The target is a DUF4388 domain-containing protein from unclassified Planctomycetota.

Target sequence: MPTLTRTAPALALDTEALYDLLMTAQTADKVTLLFRDGRILTGALLFNHFKGTGRLINVEEESSLDFAIGELRDVKL

Starting antibody Fv, with heavy (H:) and light (L:) chains each numbered sequentially: VH: QVQLVQSGAEVKKPGSSVKVSCKASGGTFNHYTDHWVRQAPGQGLEWMGEIIPVFGEADYNQRFKGRVTITADESTSTAYMELSSLRSEDTAVYYCARTGGTLEQPLIVIWGQGTLVTVSS VL: DIVMTQTPLSLSVTPGQPASISCRSSQSLLLFGVGRFLHWYLQKPGQSPQLLIYEVSKRASGVPDRFSGSGSGTDFTLKISRVEAEDVGVYYCMQTFGSRRTFGQGTKLEIK

This is the structural model for those sequences.
Amino acid sequence: MPTLTRTAPALALDTEALYDLLMTAQTADKVTLLFRDGRILTGALLFNHFKGTGRLINVEEESSLDFAIGELRDVKL
Amino acid sequence: QVQLVQSGAEVKKPGSSVKVSCKASGGTFNHYTDHWVRQAPGQGLEWMGEIIPVFGEADYNQRFKGRVTITADESTSTAYMELSSLRSEDTAVYYCARTGGTLEQPLIVIWGQGTLVTVSS
Amino acid sequence: DIVMTQTPLSLSVTPGQPASISCRSSQSLLLFGVGRFLHWYLQKPGQSPQLLIYEVSKRASGVPDRFSGSGSGTDFTLKISRVEAEDVGVYYCMQTFGSRRTFGQGTKLEIK
């Protein structure tokens, strides 16, 4: 049962906190990912919690982006 | 065809403050991060900080020790950088840059034209 | 801070000849086997910087294929297979691995 303990700061969260947010985000219709390079992307999430990787999907545009947890600094629901 | 247009050059005295604006025109990304980068004459690029306007979240280069404040007005697609307690070594061209993208075009970086700030006594 | 060190700092090249610019980081830019945190910018004379290469090896839109990037960990390279007059400017590497973005000190490319 992951819980958000605080508002995410502008700095990158540690890996454990990102993992917990991604586990929670799997239940959301859409998730917004904040990348270390400054990208902000929204879509449906497929998360492989064993590998720490995921795919962000925009069904309407038929597009997707693969990512690793380490590329993120935050997850917004 | 997004452009970032910055406010005009400024001449400031030591100890004062400057606020540079950066406005997007010709369209916009859904969500983006705005960065501020400066370049002293004949020198390289130095990242000053960033802001994510939709969340109001800013982060700063600690080398400026609280002298820099970055803000944004998402409704006008405008970011601002204010540098206080100006010194002569703050003479530089100040650039804004916008990072955005979509899942189709995953990384786009647009730069403003730069704003010369001259600090002289 | 992650220090990015470029070599050489200045490069003079005969048109049509190759050029190579090295960028070394003070710490590895790999995280969970991912090394997409190194980017290259070009600042042509009198212009703002522009994105040239992102995620180590991906060319930005409109960048000719004579530009290529490679590397991993701490060592990265930008190559120009045949330098043209329009390639003059200062090349910067930049890392997005850490919470602070840092640039290399720049490599000035000139035509000989």

Every structure and outcome here comes from computer prediction, and none from laboratory measurement.

## Variant 1

What does L:L31V do in CDR-L1?

It is predicted to be advantageous and becomes the baseline. Leucine and the shorter valine both rest against target Gly70, so the contacts do not explain the gain.

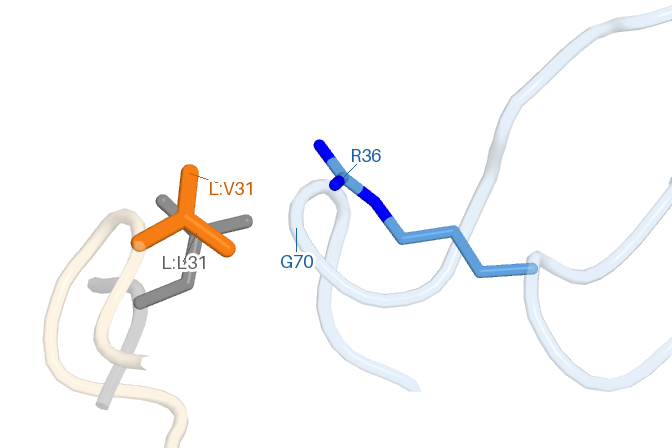
L:L31V beside target Arg36 and Gly70, with the old side chain gray, the new one orange and target residues blue. Here and below, any dashes link polar atoms that lie close in one sampled model; the description keeps to bonds found in a majority of the models.

## Variant 2

How does H:T99K fare in CDR-H3?

The replacement is predicted to be severely damaging and is dropped. H:Thr99 lies against target Gly38 and Arg39, whereas the lysine variant cannot be placed reliably on the target. A long, positive side chain may fit poorly beside that arginine.

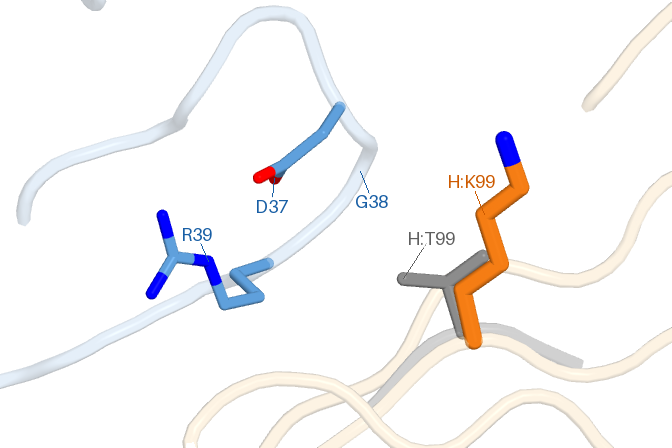
H:T99K laid onto the baseline pose, with target Asp37, Gly38 and Arg39.

## Variant 3

What about H:G100M, one position along?

This replacement is predicted to be advantageous and joins L:L31V in the baseline. Methionine, like glycine, only grazes target Arg39, and L:Phe32 loses its contact with target Ile69. The contacts offer no clear reason, though replacing a flexible glycine might steady the loop.

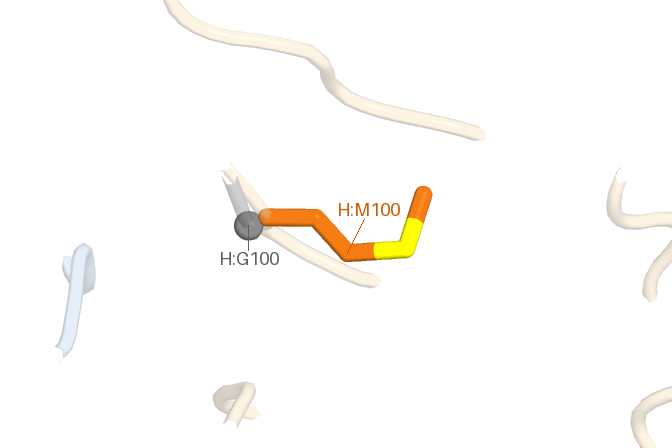
H:G100M, with no target residue near enough to draw.

## Variant 4

What happens when H:E57W in CDR-H2 accompanies H:L107N in CDR-H3?

Together they are predicted to be damaging, so the baseline stands. Tryptophan trades a salt bridge to target Lys76, and a like-charge approach to Asp74, for contacts with target Arg6, Ala8, Leu34 and Arg73. H:Asn107 keeps the leucine's contact with target Arg39 but loses Asp37. The pose also moves, and neither replacement can be blamed alone.

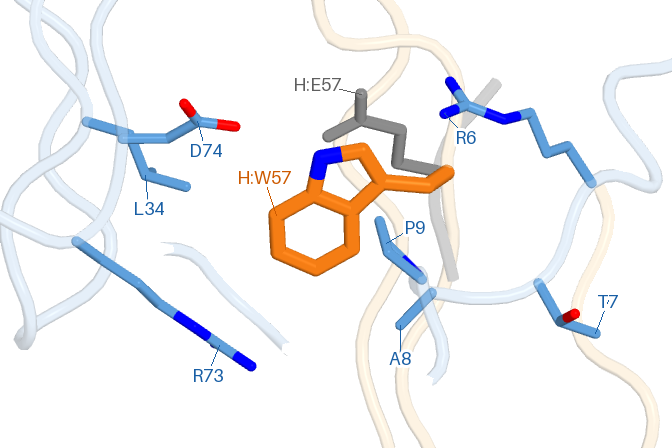
H:E57W with the old binder laid onto the new pose, near target Arg6, Ala8, Leu34, Arg73 and Asp74.

## Variant 5

How does the design respond to H:H31R in CDR-H1?

The change is predicted to be damaging and is not kept. Both side chains touch target Ile40, and L:Phe32 regains target Ile69, so no lost contact accounts for it. A compact ring may suit the nonpolar Ile40 better than a long, charged chain.

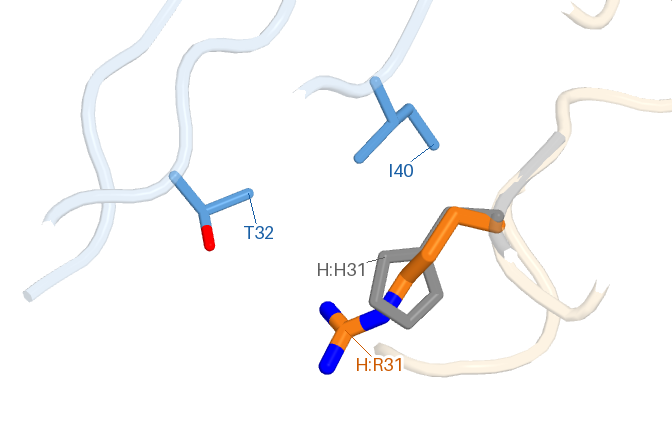
H:H31R with the old binder laid onto the new pose, beside target Thr32 and Ile40.

## Variant 6

What follows from pairing H:L103E with H:E104S in CDR-H3?

The pair is predicted to be damaging and is set aside. H:Leu103 nestles among target Leu41, Leu56, Ile57, Asn58, Ser63, Ser64 and Leu65, while glutamate reaches only Ser64 and Leu65. H:Ser104 removes a like-charge approach to target Glu61 but also lets go of Ser63. Putting a charge on a largely hydrophobic patch is a plausible cause, although this variant does not separate the replacements.

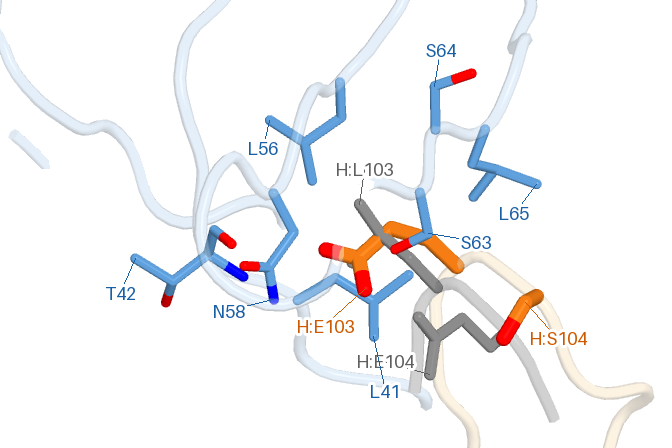
H:L103E and H:E104S near target Leu41, Leu56, Asn58 and Ser63 to Leu65.

## Variant 7

What is the effect of H:Y32I in CDR-H1?

It is predicted to be severely damaging, and tyrosine stays. H:Tyr32 only brushes target Ile40, yet with isoleucine no dependable pose emerges. So slight a contact explains little, and the ring may instead support the surrounding loops.

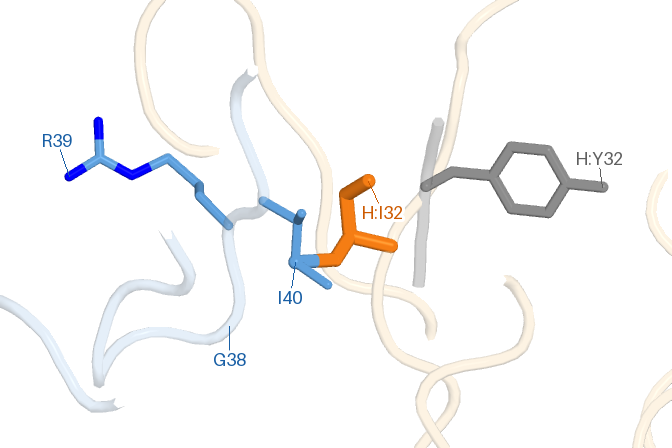
H:Y32I beside target Gly38, Arg39 and Ile40.

## Variant 8

How do H:L103N in CDR-H3 and L:R36A in CDR-L1 fare together?

This combination is predicted to be severely damaging and is discarded. Asparagine retains only target Ser64 and Leu65 from the leucine's patch, and alanine gives up the salt bridge to target Glu71. The binder shifts, and L:Glu55 loses its salt bridge to target Arg39. Lost hydrophobic packing and lost charge pairing could both contribute.

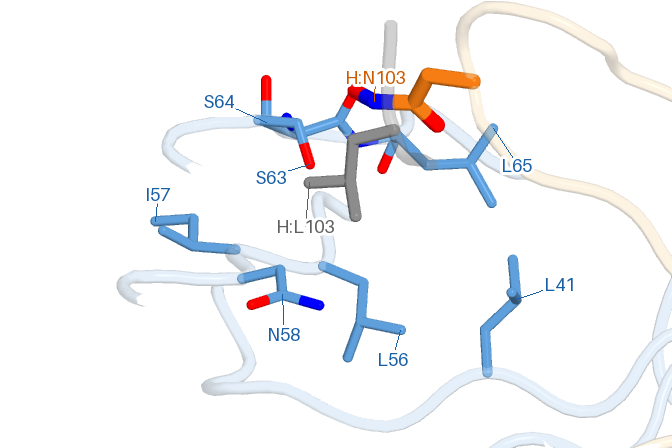
H:L103N with target Leu41, Leu56 to Asn58 and Ser63 to Leu65.

## Variant 9

What if H:E104S is combined with L:T96V in CDR-L3?

The two are predicted to be tolerated, with no real change, so the baseline is retained. Serine leaves target Glu61 and just skims Ser63, while valine meets target Asp37 as the similarly shaped threonine does. This points to H:L103E as the likelier source of damage in variant 6.

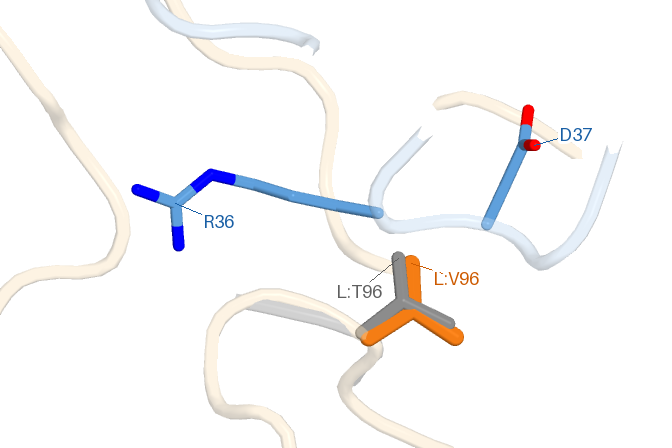
L:T96V beside target Arg36 and Asp37.

## Variant 10

What does L:G98Q do in CDR-L3?

It is predicted to be tolerated but neutral, and is not adopted. Neither glycine nor glutamine makes a lasting contact with the target, which probably leaves room for the added side chain.

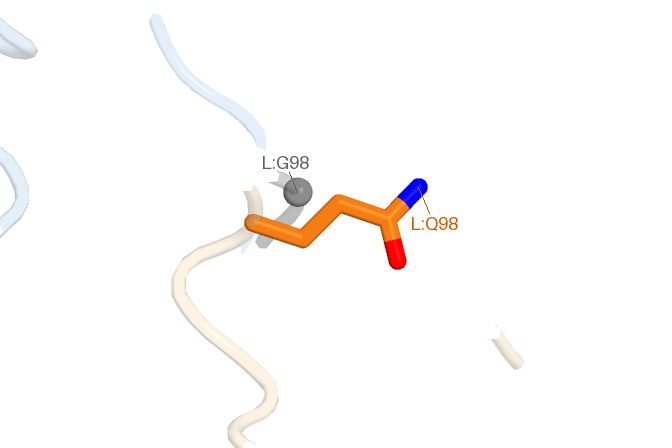
L:G98Q, with no target residue within drawing distance.

## Variant 11

How does L:V34M in CDR-L1 compare with the baseline?

Methionine is predicted to be tolerated, leaving the design about level, so valine remains. Valine lightly touches target Ala68 and Glu71, and the longer methionine settles against Glu71. That closer contact brings no apparent benefit.

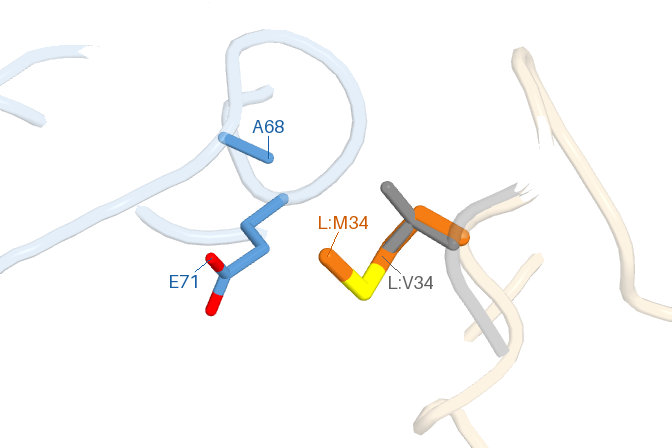
L:V34M near target Ala68 and Glu71.

## Variant 12

What happens with H:L103G alone?

Removing this side chain is predicted to be severely damaging, and leucine is kept. Glycine makes only glancing contact with target Leu41, Ser64 and Leu65, the pose changes, and H:Thr99 parts from target Arg39. This variant isolates the position and suggests that the leucine anchors CDR-H3 on the hydrophobic patch, consistent with variants 6 and 8.

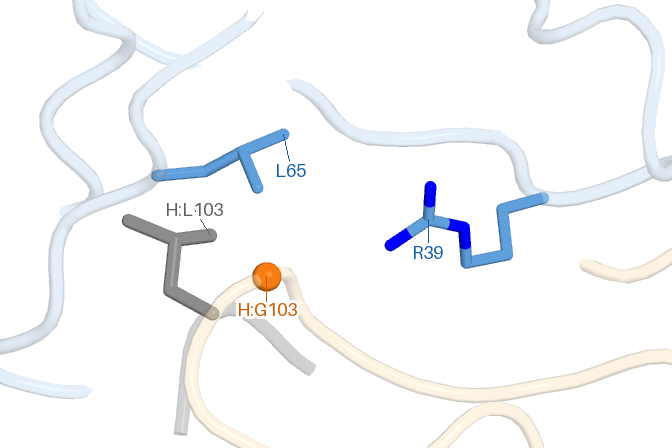
H:L103G with the old binder laid onto the new pose, near target Arg39 and Leu65.

## Variant 13

What comes of L:F32Y in CDR-L1?

The replacement is predicted to be tolerated, making little difference, and is not carried forward. Both rings lean on Thr15 in a target helix, and the added hydroxyl finds no new partner.

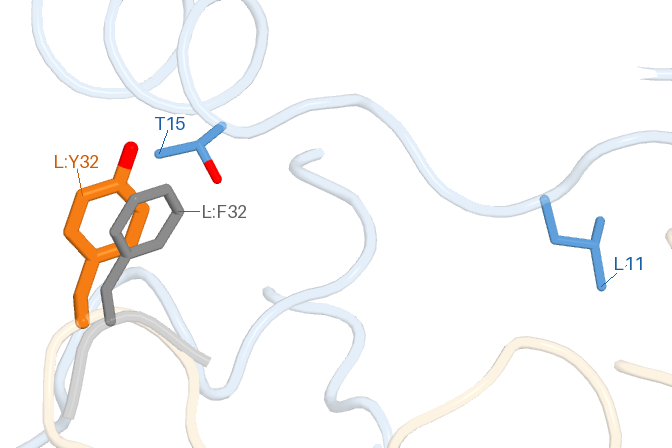
L:F32Y beside target Leu11 and Thr15.

## Variant 14

How does the design respond to L:F32L with L:R36K, both in CDR-L1?

The pair is predicted to be advantageous, and both enter the baseline. Leucine keeps target Thr15 and adds Gly70, while lysine preserves the salt bridge to target Glu71 and also lies against that residue. L:Val34 now reaches target Gly70, though H:Leu107 loses target Asp37. The smaller side chains may let the loop sit more snugly, but the credit cannot be divided between them.

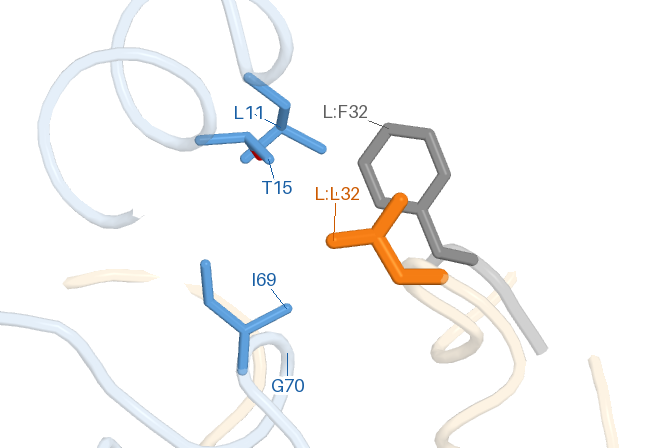
L:F32L with target Leu11, Thr15, Ile69 and Gly70.

## Variant 15

What is the effect of L:S99I in CDR-L3?

Isoleucine is predicted to be tolerated without a gain, so the baseline holds. Serine has no stable target contact, whereas isoleucine meets target Ala10, Leu11, Ala12 and Arg73. Elsewhere, H:Leu107 regains target Asp37 and L:Val31 gains target Arg36, while L:Val34 loses target Gly70. A larger contact surface need not improve the prediction.

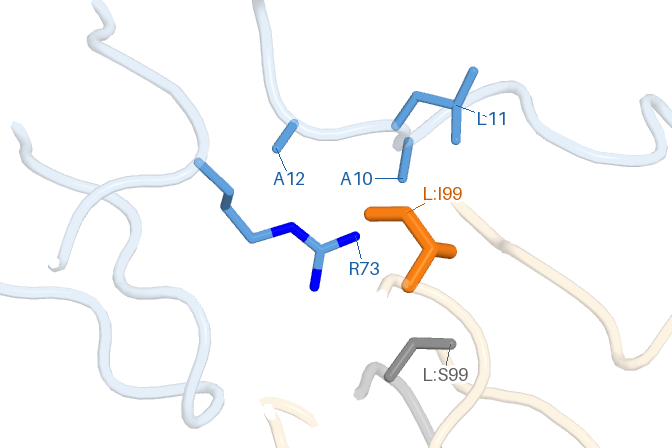
L:S99I near target Ala10, Leu11, Ala12 and Arg73.

## Variant 16

What if H:H31R comes with L:F97L in CDR-L3?

This variant is predicted to be damaging and is dropped. Arginine still touches target Ile40, and L:Leu97 keeps the backbone hydrogen bond to target Arg36. However, H:Phe55 loses target Thr32 and L:Val34 loses target Gly70. Given variant 5, H:H31R could account for the decline, leaving the effect of L:F97L unknown.

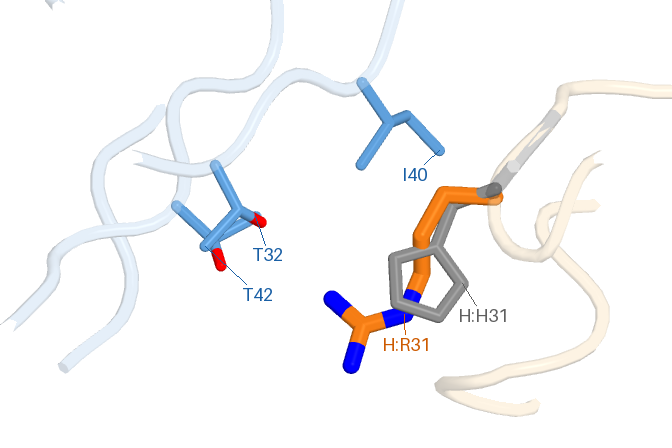
H:H31R beside target Thr32, Ile40 and Thr42.

## What the predictions favor

The best design is variant 14, which carries H:G100M, L:L31V, L:F32L and L:R36K. Together these are predicted to be strongly advantageous over the start, and the interface is modelled with confidence.

Final sequence: VH: QVQLVQSGAEVKKPGSSVKVSCKASGGTFNHYTDHWVRQAPGQGLEWMGEIIPVFGEADYNQRFKGRVTITADESTSTAYMELSSLRSEDTAVYYCARTMGTLEQPLIVIWGQGTLVTVSS VL: DIVMTQTPLSLSVTPGQPASISCRSSQSLLVLGVGKFLHWYLQKPGQSPQLLIYEVSKRASGVPDRFSGSGSGTDFTLKISRVEAEDVGVYYCMQTFGSRRTFGQGTKLEIK

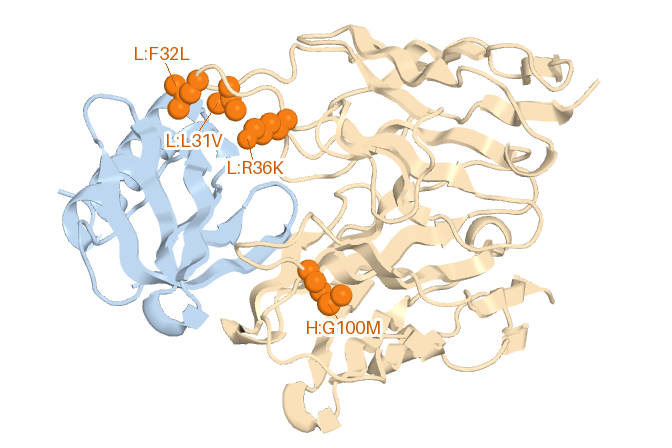
The final complex, with the target pale blue, the binder pale orange and side chains that differ from the start as orange spheres.

The predictions favor a hydrophobic side chain, here H:Leu103, on the target strands around Leu41, Leu56 and Leu65. Near target Gly38 to Ile40, they favor keeping the small H:Thr99 and the rings of H:His31 and H:Tyr32, with methionine preferred to glycine at H:100. In CDR-L1, they favor modest aliphatic side chains, L:Val31 and L:Leu32, against target Gly70, along with a positive L:Lys36 at target Glu71.

The modelled interface also retains salt bridges from H:Glu50, H:Glu57 and L:Glu55 to target Arg73, Lys76 and Arg39, respectively, though none is tested alone. Extra bulk at L:34, L:98 or L:99 makes little difference. The replacements to avoid are lysine at H:99, arginine at H:31, isoleucine at H:32 and glycine at H:103, where polar or charged side chains are probably also unfavorable.